# Fitting an antibody Fv to a four helix bundle protein

Our target was a bacterial four helix bundle protein.

Target sequence: MAKNYENLNIWKKSIDFASFIYRTTKNFPREEFYGLVSQIRRAVVSISSNIAEGAGRGSKKEFSRFISIASGSLNEVEGQLHIASNLDYIKKEDFEKVLELIKDRGSMLGGFQKFLKK

Starting Fv, numbered sequentially along each chain: VH: QVQLVQSGAEVKKPGASVKVSCKASGYTFTKYIINWMRQAPGQGLEWMGWISRFFDAITYADKFQGRVTFTLDTSISTAYMELSRLRSDDTAVYYCAREDEDSKEAMAYWGQGTLVTVSS VL: DVVMTQSPLSLPVTLGQPASISCRSSQSALSPSGNNNLHWYLQKPGQSPQLLIYLGSNRASGVPDRFSGSGSGTDFTLKISRVEAEDVGVYYCMQLVGDSLTFGQGTKLEIK

Computed backbone of the complex, before any changes:
């Protein structure tokens, strides 16, 4: 049951994205360590955690619910990165690159969820 | 609850090194920044720097750069401060203190202090 | 380099009267996110410092409401509405700038 999530592309991508976000937020101002940095990192970890949790459930319906939660966490990361960009914590060109990664992962989660509902 | 318990007082000769320990309990040790301060007799507080496992970062105050080293042993929830090439004006009480999420960089939790006396 | 100046350095106060301590910084404590990164501590005789006020005006847990902080930017004030015997000690302001913390020189509060 839990083994299958390690082979899911959505899960693998969520792990890579979390690592990328940890590296990106490392350069944020120290004053944000317990603020925006902690919030973004918590949200990005929740993406992979909810994918794994859903895969451990016994039904496609429950898995789909957890994918919805993972998608919500991805949107939370995006909103928090918009705040970071507005405060000049991230260069605009780097922020645009991160938004493309978010869009890619959002599309993959949405596609997987449609698969589960069939 | 959150506690920081420091090692006992030390007497050192000029030129020696001292390593002060700060054992933490009551929280997830690696999650929070530990600051080090000192206070010479009758004087004010002086910041020495901070270390964080969670943020993978260390900062030393310019005055101590090259003489101070901060380390963590996460297996025993203990922070260490080592000051080398001691001089008589390094005589002080040394403190570790933990930051808190609600107060940001403000230090809500302090160790009891460790007196280090440097005399010939 | 940040220079923080407290005044007065010595503050004798009659029990029950108000007290006010000023902290002025050479560099603004106002962050881009809108927080004032200035904090106040009390060190009672023979004890470690304890946090009183964080981010300019927020009382730390367990701190009586007779303590208040105010100010923004470069000028901050700690007020005690009615001084009690337990308020004796040295008061420090502290500021974060970049990665570095800086303490003021301290204000020694004594009962006359």
């Amino acid at each position: 049951m839990a083994k299958n999530y390690e082979n899911l592309n959505i899960w693998k991508k969520s792990i890579d994205f979390a690592s990328f976000i940890y590296r990106t937020t490392k350069n944020f101002p120290r004053e944000e360590f317990y603020g925006l940095v902690s919030q973004i990192r918590r949200a990005v970890v929740s993406i992979s955690s909810n994918i794994a949790e859903g895969a451990g459930r016994g039904s496609k319906k429950e898995f789909s619910r957890f994918i919805s939660i993972a998608s919500g966490s991805l949107n939370e990361v995006e909103g928090q990165l918009h705040i970071a960009s507005n405060l000049d914590y991230i260069k605009k060109e780097d922020f645009e690159k991160v938004l493309e990664l978010i869009k890619d992962r959002g599309s993959m989660l949405g596609g997987f969820q449609k698969f589960l509902k069939k | 609850q959150v506690q920081l318990v420091q090692s006992g007082a030390e007497v050192k000769k000029p030129g020696a090194s001292v390593k002060v320990s700060c054992k933490a309990s009551g929280y997830t040790f690696t999650k929070y920044i530990i600051n080090w301060m000192r206070q010479a007799p009758g004087q004010g507080l002086e910041w020495m720097g901070w270390i964080s496992r969670f943020f993978d970062a260390i900062t030393y105050a310019d005055k101590f750069q090259g003489r101070v080293t901060f380390t963590l042993d996460t297996s025993i929830s203990t922070a260490y401060m080592e000051l080398s090439r001691l001089r008589s004006d390094d005589t002080a009480v040394y403190y570790c203190a933990r930051e808190d999420e609600d107060s940001k960089e403000a230090m809500a939790y302090w160790g009891q202090g460790t007196l280090v006396t440097v005399s010939s | 380099d940040v220079v923080m100046t407290q005044s007065p350095l010595s503050l004798p106060v009659t029990l029950g009267q108000p007290a006010s301590i000023s902290c002025r910084s050479s560099q603004s404590a106002l962050s881009p996110s809108g927080n004032n990164n200035l904090h106040w501590y009390l060190q009672k005789p023979g004890q470690s410092p304890q946090l009183l006020i964080y981010l300019g005006s927020n009382r730390a847990s367990g701190v009586p409401d007779r303590f208040s902080g105010s100010g923004s930017g470069t000028d901050f004030t700690l007020k005690i509405s009615r001084v009690e015997a337990e308020d004796v000690g040295v008061y420090y302001c502290m500021q974060l700038v970049g990665d570095s913390l800086t303490f003021g020189q301290g204000t020694k509060l004594e009962i006359k």

The structures and binding effects here are model predictions, and experiments might show something different.

## The heavy chain around target Arg30, Tyr34 and Arg41

Let's begin in CDR-H3 with heavy E99L. Versus the running best, then the starting design, it was predicted to bind worse. Heavy Glu99 had formed a salt bridge with target Arg30 and rested against target Tyr34. Leucine cannot pair with that charge, a plausible cause, although the model found no reliable arrangement for this complex.

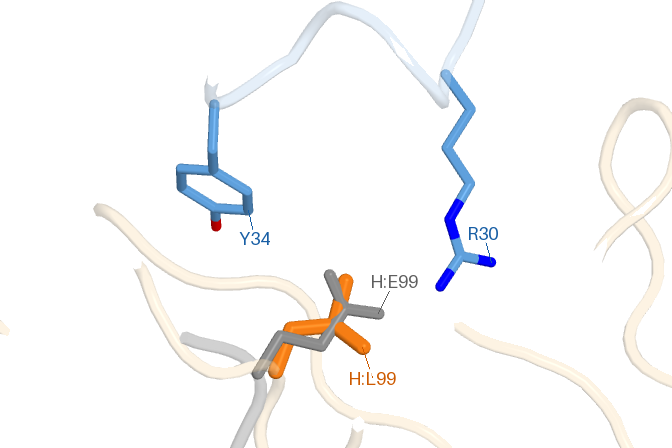
Heavy E99L near target Arg30 and Tyr34, with the old side chain gray, the new one orange and target residues blue. Only one of the repeated predictions is pictured each time, with dashes for its possible hydrogen bonds; the description keeps to bonds found in a majority of the models.

What about an aromatic ring, heavy E99F? From what the model said, it likely diminished binding. Phenylalanine can in principle stack against arginine or tyrosine, but no trustworthy pose emerged, and again the negative charge was gone.

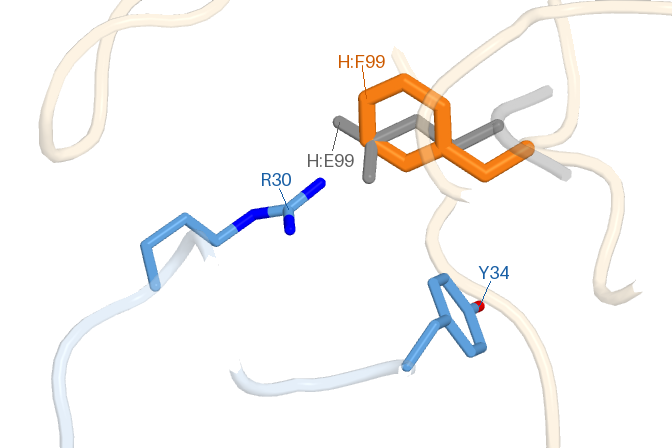
Heavy E99F beside target Arg30 and Tyr34.

Farther along the loop came heavy E101Y. The predicted outcome was a loss of affinity. Heavy Glu101 had lain against target Tyr34. A bulky, rigid ring may have fitted that space poorly, but the variant's placement was too uncertain to tell.

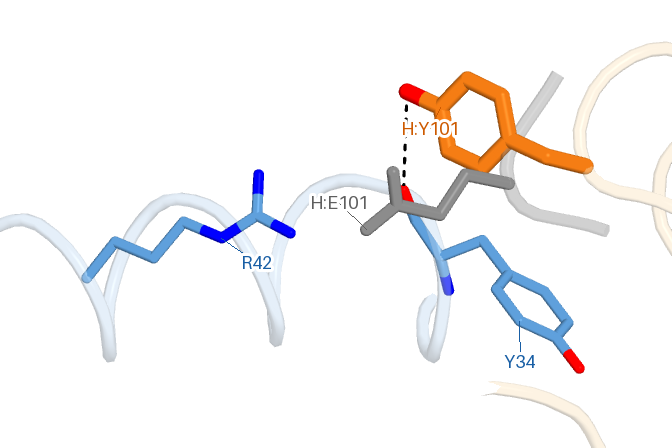
Heavy E101Y with target Tyr34 and Arg42.

Now to CDR-H2 and heavy F54D. According to the prediction, this variant bound better than the running best. Heavy Phe54 had only grazed target Ser38 and Arg41, and aspartate grazed Arg41 alone. Trading a little-used hydrophobic ring for an acid near arginine makes chemical sense, though no salt bridge appeared to support that reading. The replacement was carried forward.

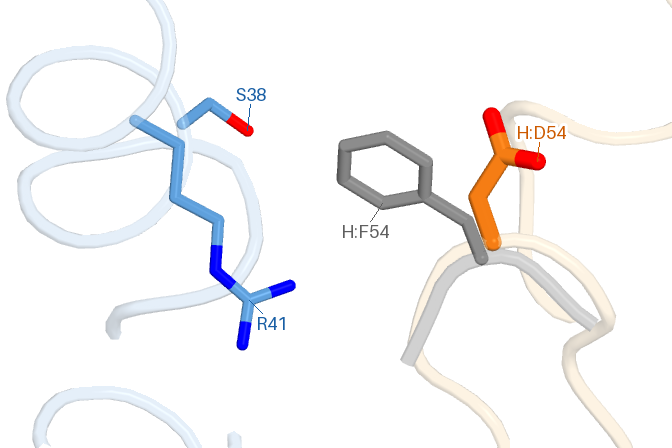
Heavy F54D near target Ser38 and Arg41.

Back in CDR-H3, consider heavy E101M. Taken alone, it was expected to leave binding about as tight as in the running best. Methionine leaned on target Tyr34 as glutamate had, suggesting that a long, flexible side chain mattered more here than charge. Heavy Glu101 stayed.

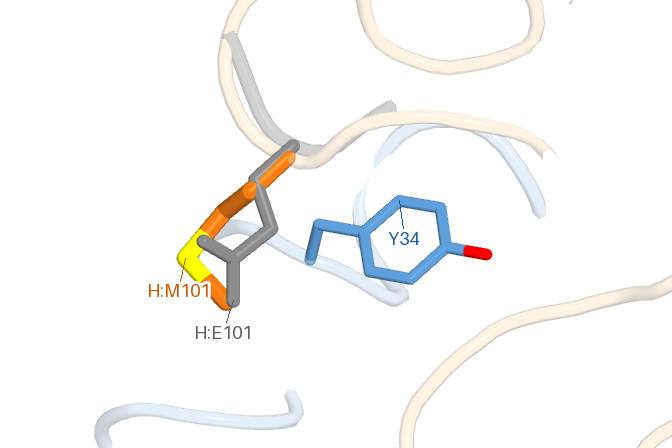
Heavy E101M beside target Tyr34.

## The CDR3 loops of both chains

With light G98I in place in CDR-L3, predicted binding fell sharply. Light Gly98 had made only glancing contact with target Arg30, and the isoleucine variant could not be placed with confidence. Perhaps the loop needed glycine's small size or backbone freedom; the contacts did not settle it.

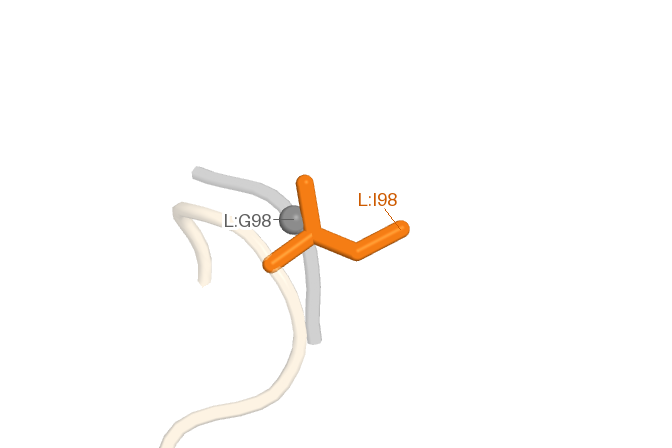
Light G98I, with no target residue close enough to draw.

Versus the running best, heavy E101D bound worse in the model. The shorter acid lost glutamate's contact with target Tyr34, and the interface rearranged. Heavy Asn35 and Lys104 gained hydrogen bonds to target Arg30, and that lysine also met Tyr34. But target Tyr34 lost its packing with heavy Tyr32 and its backbone hydrogen bond with heavy Ile33, while light Ser31 lost its hydrogen bond to target Glu31. Again, reach seemed to count for more than charge.

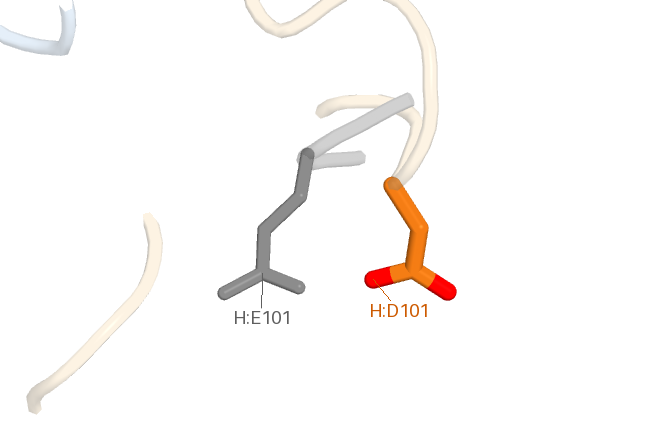
Heavy E101D, with the old binder laid onto the new pose and no target residue close enough to draw.

Then came light L101F, in CDR-L3. From what the model said, it likely enhanced binding. Leucine had made no lasting target contact, whereas phenylalanine reached target Arg30, and an aromatic face suits arginine's flat, charged tip. That apparently outweighed the hydrogen bonds lost from heavy Glu99 to target Tyr34 and from light Ser31 and Asn37 to target Glu31. The running best now carried heavy F54D + light L101F.

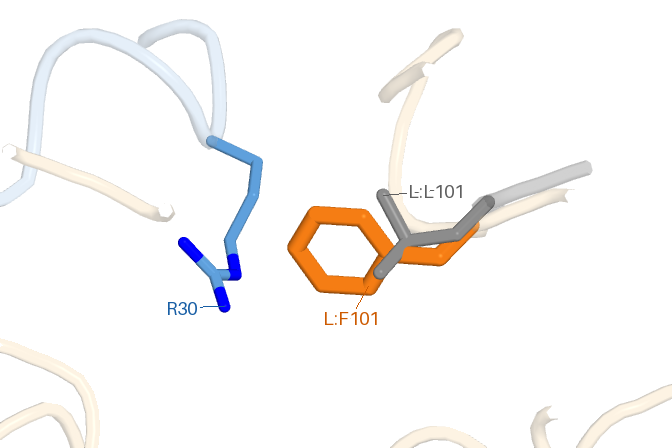
Light L101F beside target Arg30.

## CDR-L1 and CDR-H2 along target Glu31 to Val37

For light S33F, in CDR-L1, the predicted outcome was a large loss of affinity. The small serine had brushed target Glu32, Leu87 and Tyr89. A ring might have crowded that spot, but without a dependable pose this remained a guess.

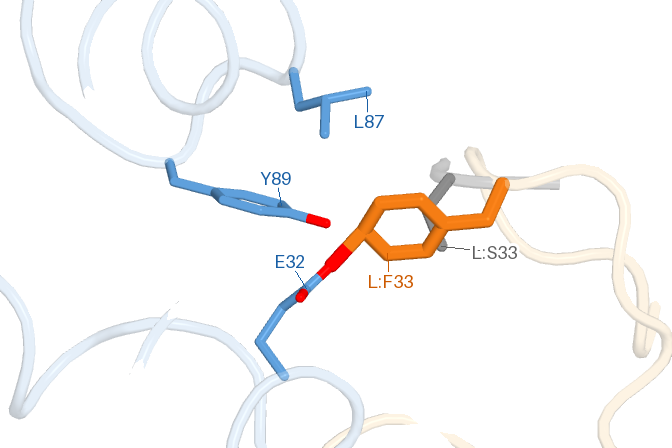
Light S33F with target Glu32, Leu87 and Tyr89.

According to the prediction, the heavy F55L variant bound worse than the running best. In CDR-H2, heavy Phe55 had covered a hydrophobic patch of target Phe33, Tyr34 and Val37; leucine kept only Phe33. Neighbours made new contacts, including a hydrogen bond from heavy Glu99 to target Tyr34. However, heavy Ile33 left Tyr34, heavy Trp50 left target Phe33, and heavy Asp56 lost its salt bridge to target Lys26. The broad ring probably helped seat this whole region.

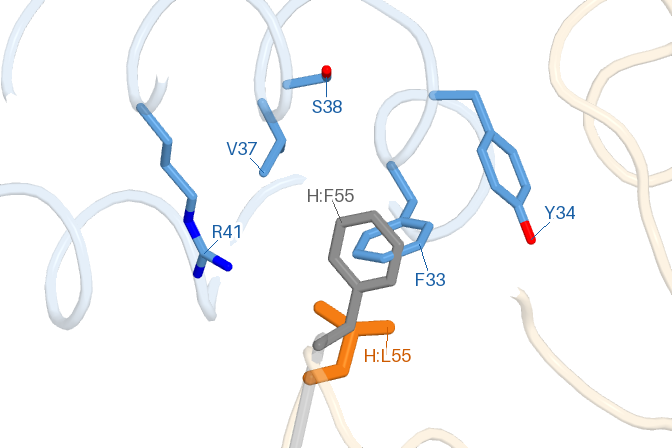
Heavy F55L among target Phe33, Tyr34, Val37, Ser38 and Arg41.

Taken alone, light S31Y might well have loosened binding relative to the running best, the model suggested. Serine had by now only skimmed target Glu31. Tyrosine packed against it, and so did heavy Glu105. Bringing those acids together may have been costly. Notice that added contact need not mean a better design.

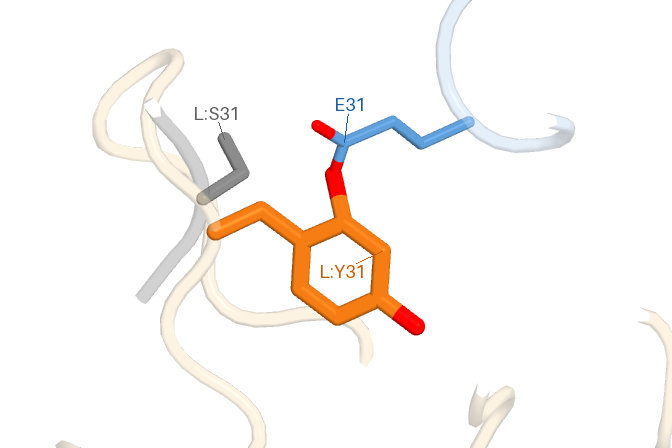
Light S31Y beside target Glu31.

## The loops surrounding target Arg30 and Glu31

With heavy E99N in place, computed binding fell steeply. Asparagine still lay against target Tyr34, but the salt bridge to target Arg30 vanished. New contacts from heavy Lys31, heavy Ile33 and light Asn37 did not compensate. Put this beside leucine and phenylalanine, and the missing negative charge looks like the common cause.

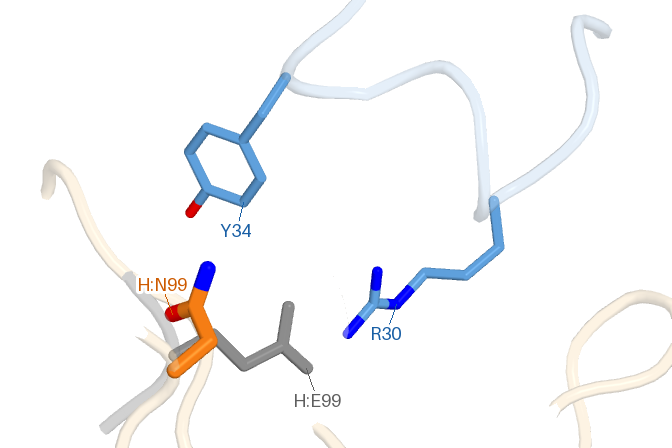
Heavy E99N with target Arg30 and Tyr34.

Versus the running best, light N37G was predicted to bind about equally well. This CDR-L1 asparagine had only a faint contact with target Glu31, and glycine held none, while heavy Lys104 settled against target Tyr34. The amide seemed to contribute little at this stage, and the replacement was not kept.

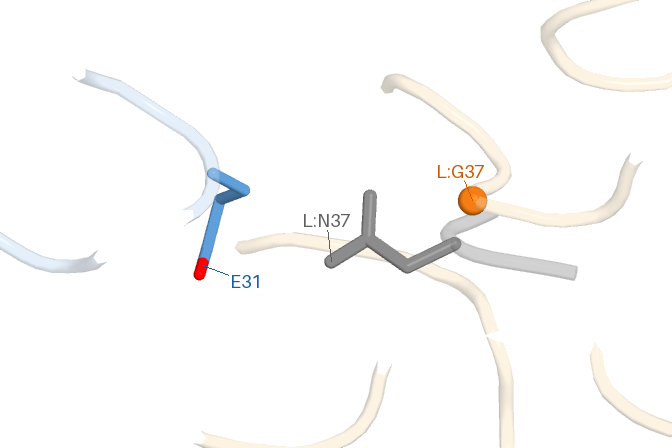
Light N37G near target Glu31.

What about a charge reversal in CDR-L3, light D99K? From what the model said, it likely weakened binding. Both side chains sat at the fringe of target Arg30, and heavy Glu99 regained its hydrogen bond to target Tyr34. Charges act beyond touching distance, so repulsion between lysine and arginine was a reasonable explanation.

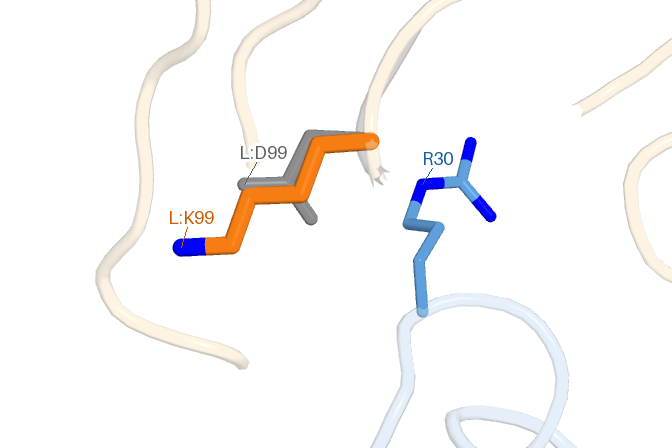
Light D99K near target Arg30.

In CDR-H1 came heavy I33V. The predicted outcome was a gain of affinity. Isoleucine had packed against target Phe33 and Tyr34; valine, one carbon smaller, packed against target Arg30 and Phe33 and kept the backbone hydrogen bond to Tyr34. That tyrosine gained a hydrogen bond from heavy Glu99 and lost its packing with heavy Glu101. The trimmed side chain may have let the surfaces settle more comfortably, and it joined the running best.

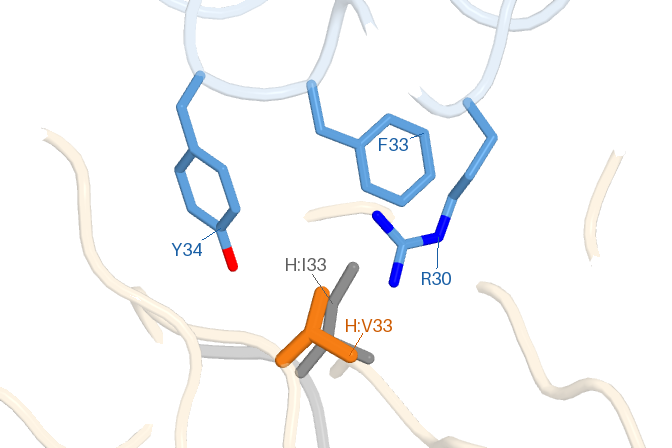
Heavy I33V with target Arg30, Phe33 and Tyr34.

According to the prediction, the light L96R variant bound far worse than the running best. This CDR-L3 leucine had rested on target Arg30 and Glu31. Arginine kept both contacts and even formed a salt bridge with Glu31. Yet heavy Val33 came away from target Arg30, light Pro32 left target Tyr89, and heavy Asp56 exchanged a backbone hydrogen bond to target Lys26 for packing. A long, positive side chain beside Arg30 plausibly disturbed the fit.

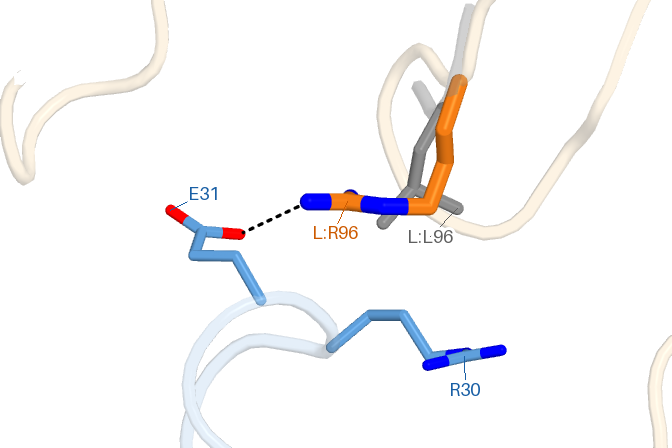
Light L96R beside target Arg30 and Glu31.

## The interface as a whole

The best variant overall carried heavy I33V + heavy F54D + light L101F. It was predicted to bind far better than the starting design, with a confidently modelled interface.

Its sequence: VH: QVQLVQSGAEVKKPGASVKVSCKASGYTFTKYVINWMRQAPGQGLEWMGWISRDFDAITYADKFQGRVTFTLDTSISTAYMELSRLRSDDTAVYYCAREDEDSKEAMAYWGQGTLVTVSS VL: DVVMTQSPLSLPVTLGQPASISCRSSQSALSPSGNNNLHWYLQKPGQSPQLLIYLGSNRASGVPDRFSGSGSGTDFTLKISRVEAEDVGVYYCMQLVGDSFTFGQGTKLEIK

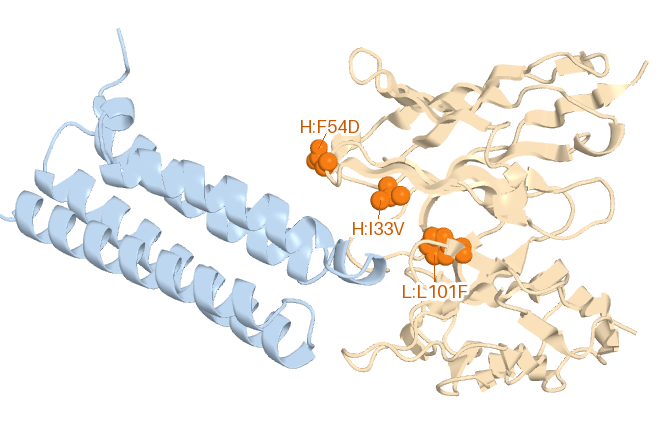
The final complex, with the target pale blue, the binder pale orange and side chains differing from the start as orange spheres.

So what did this target want? Around target Arg30, the predictions favored a salt bridge from heavy Glu99, with packing from heavy Val33, heavy Trp50, light Leu96 and light Phe101. Over target Phe33, Tyr34 and Val37, they favored the broad ring of heavy Phe55, alongside the compact heavy Val33. Heavy Tyr32 on target Tyr34 and heavy Asp56 paired with target Lys26 added support, though like heavy Trp50 they were never varied. Heavy position 54 did better with aspartate than phenylalanine, and heavy position 101 suited a long, flexible side chain.

The predictions argued against neutralizing heavy Glu99, trimming heavy Phe55, bringing positive charge near target Arg30, and adding bulk at light Ser31, Ser33 or Gly98.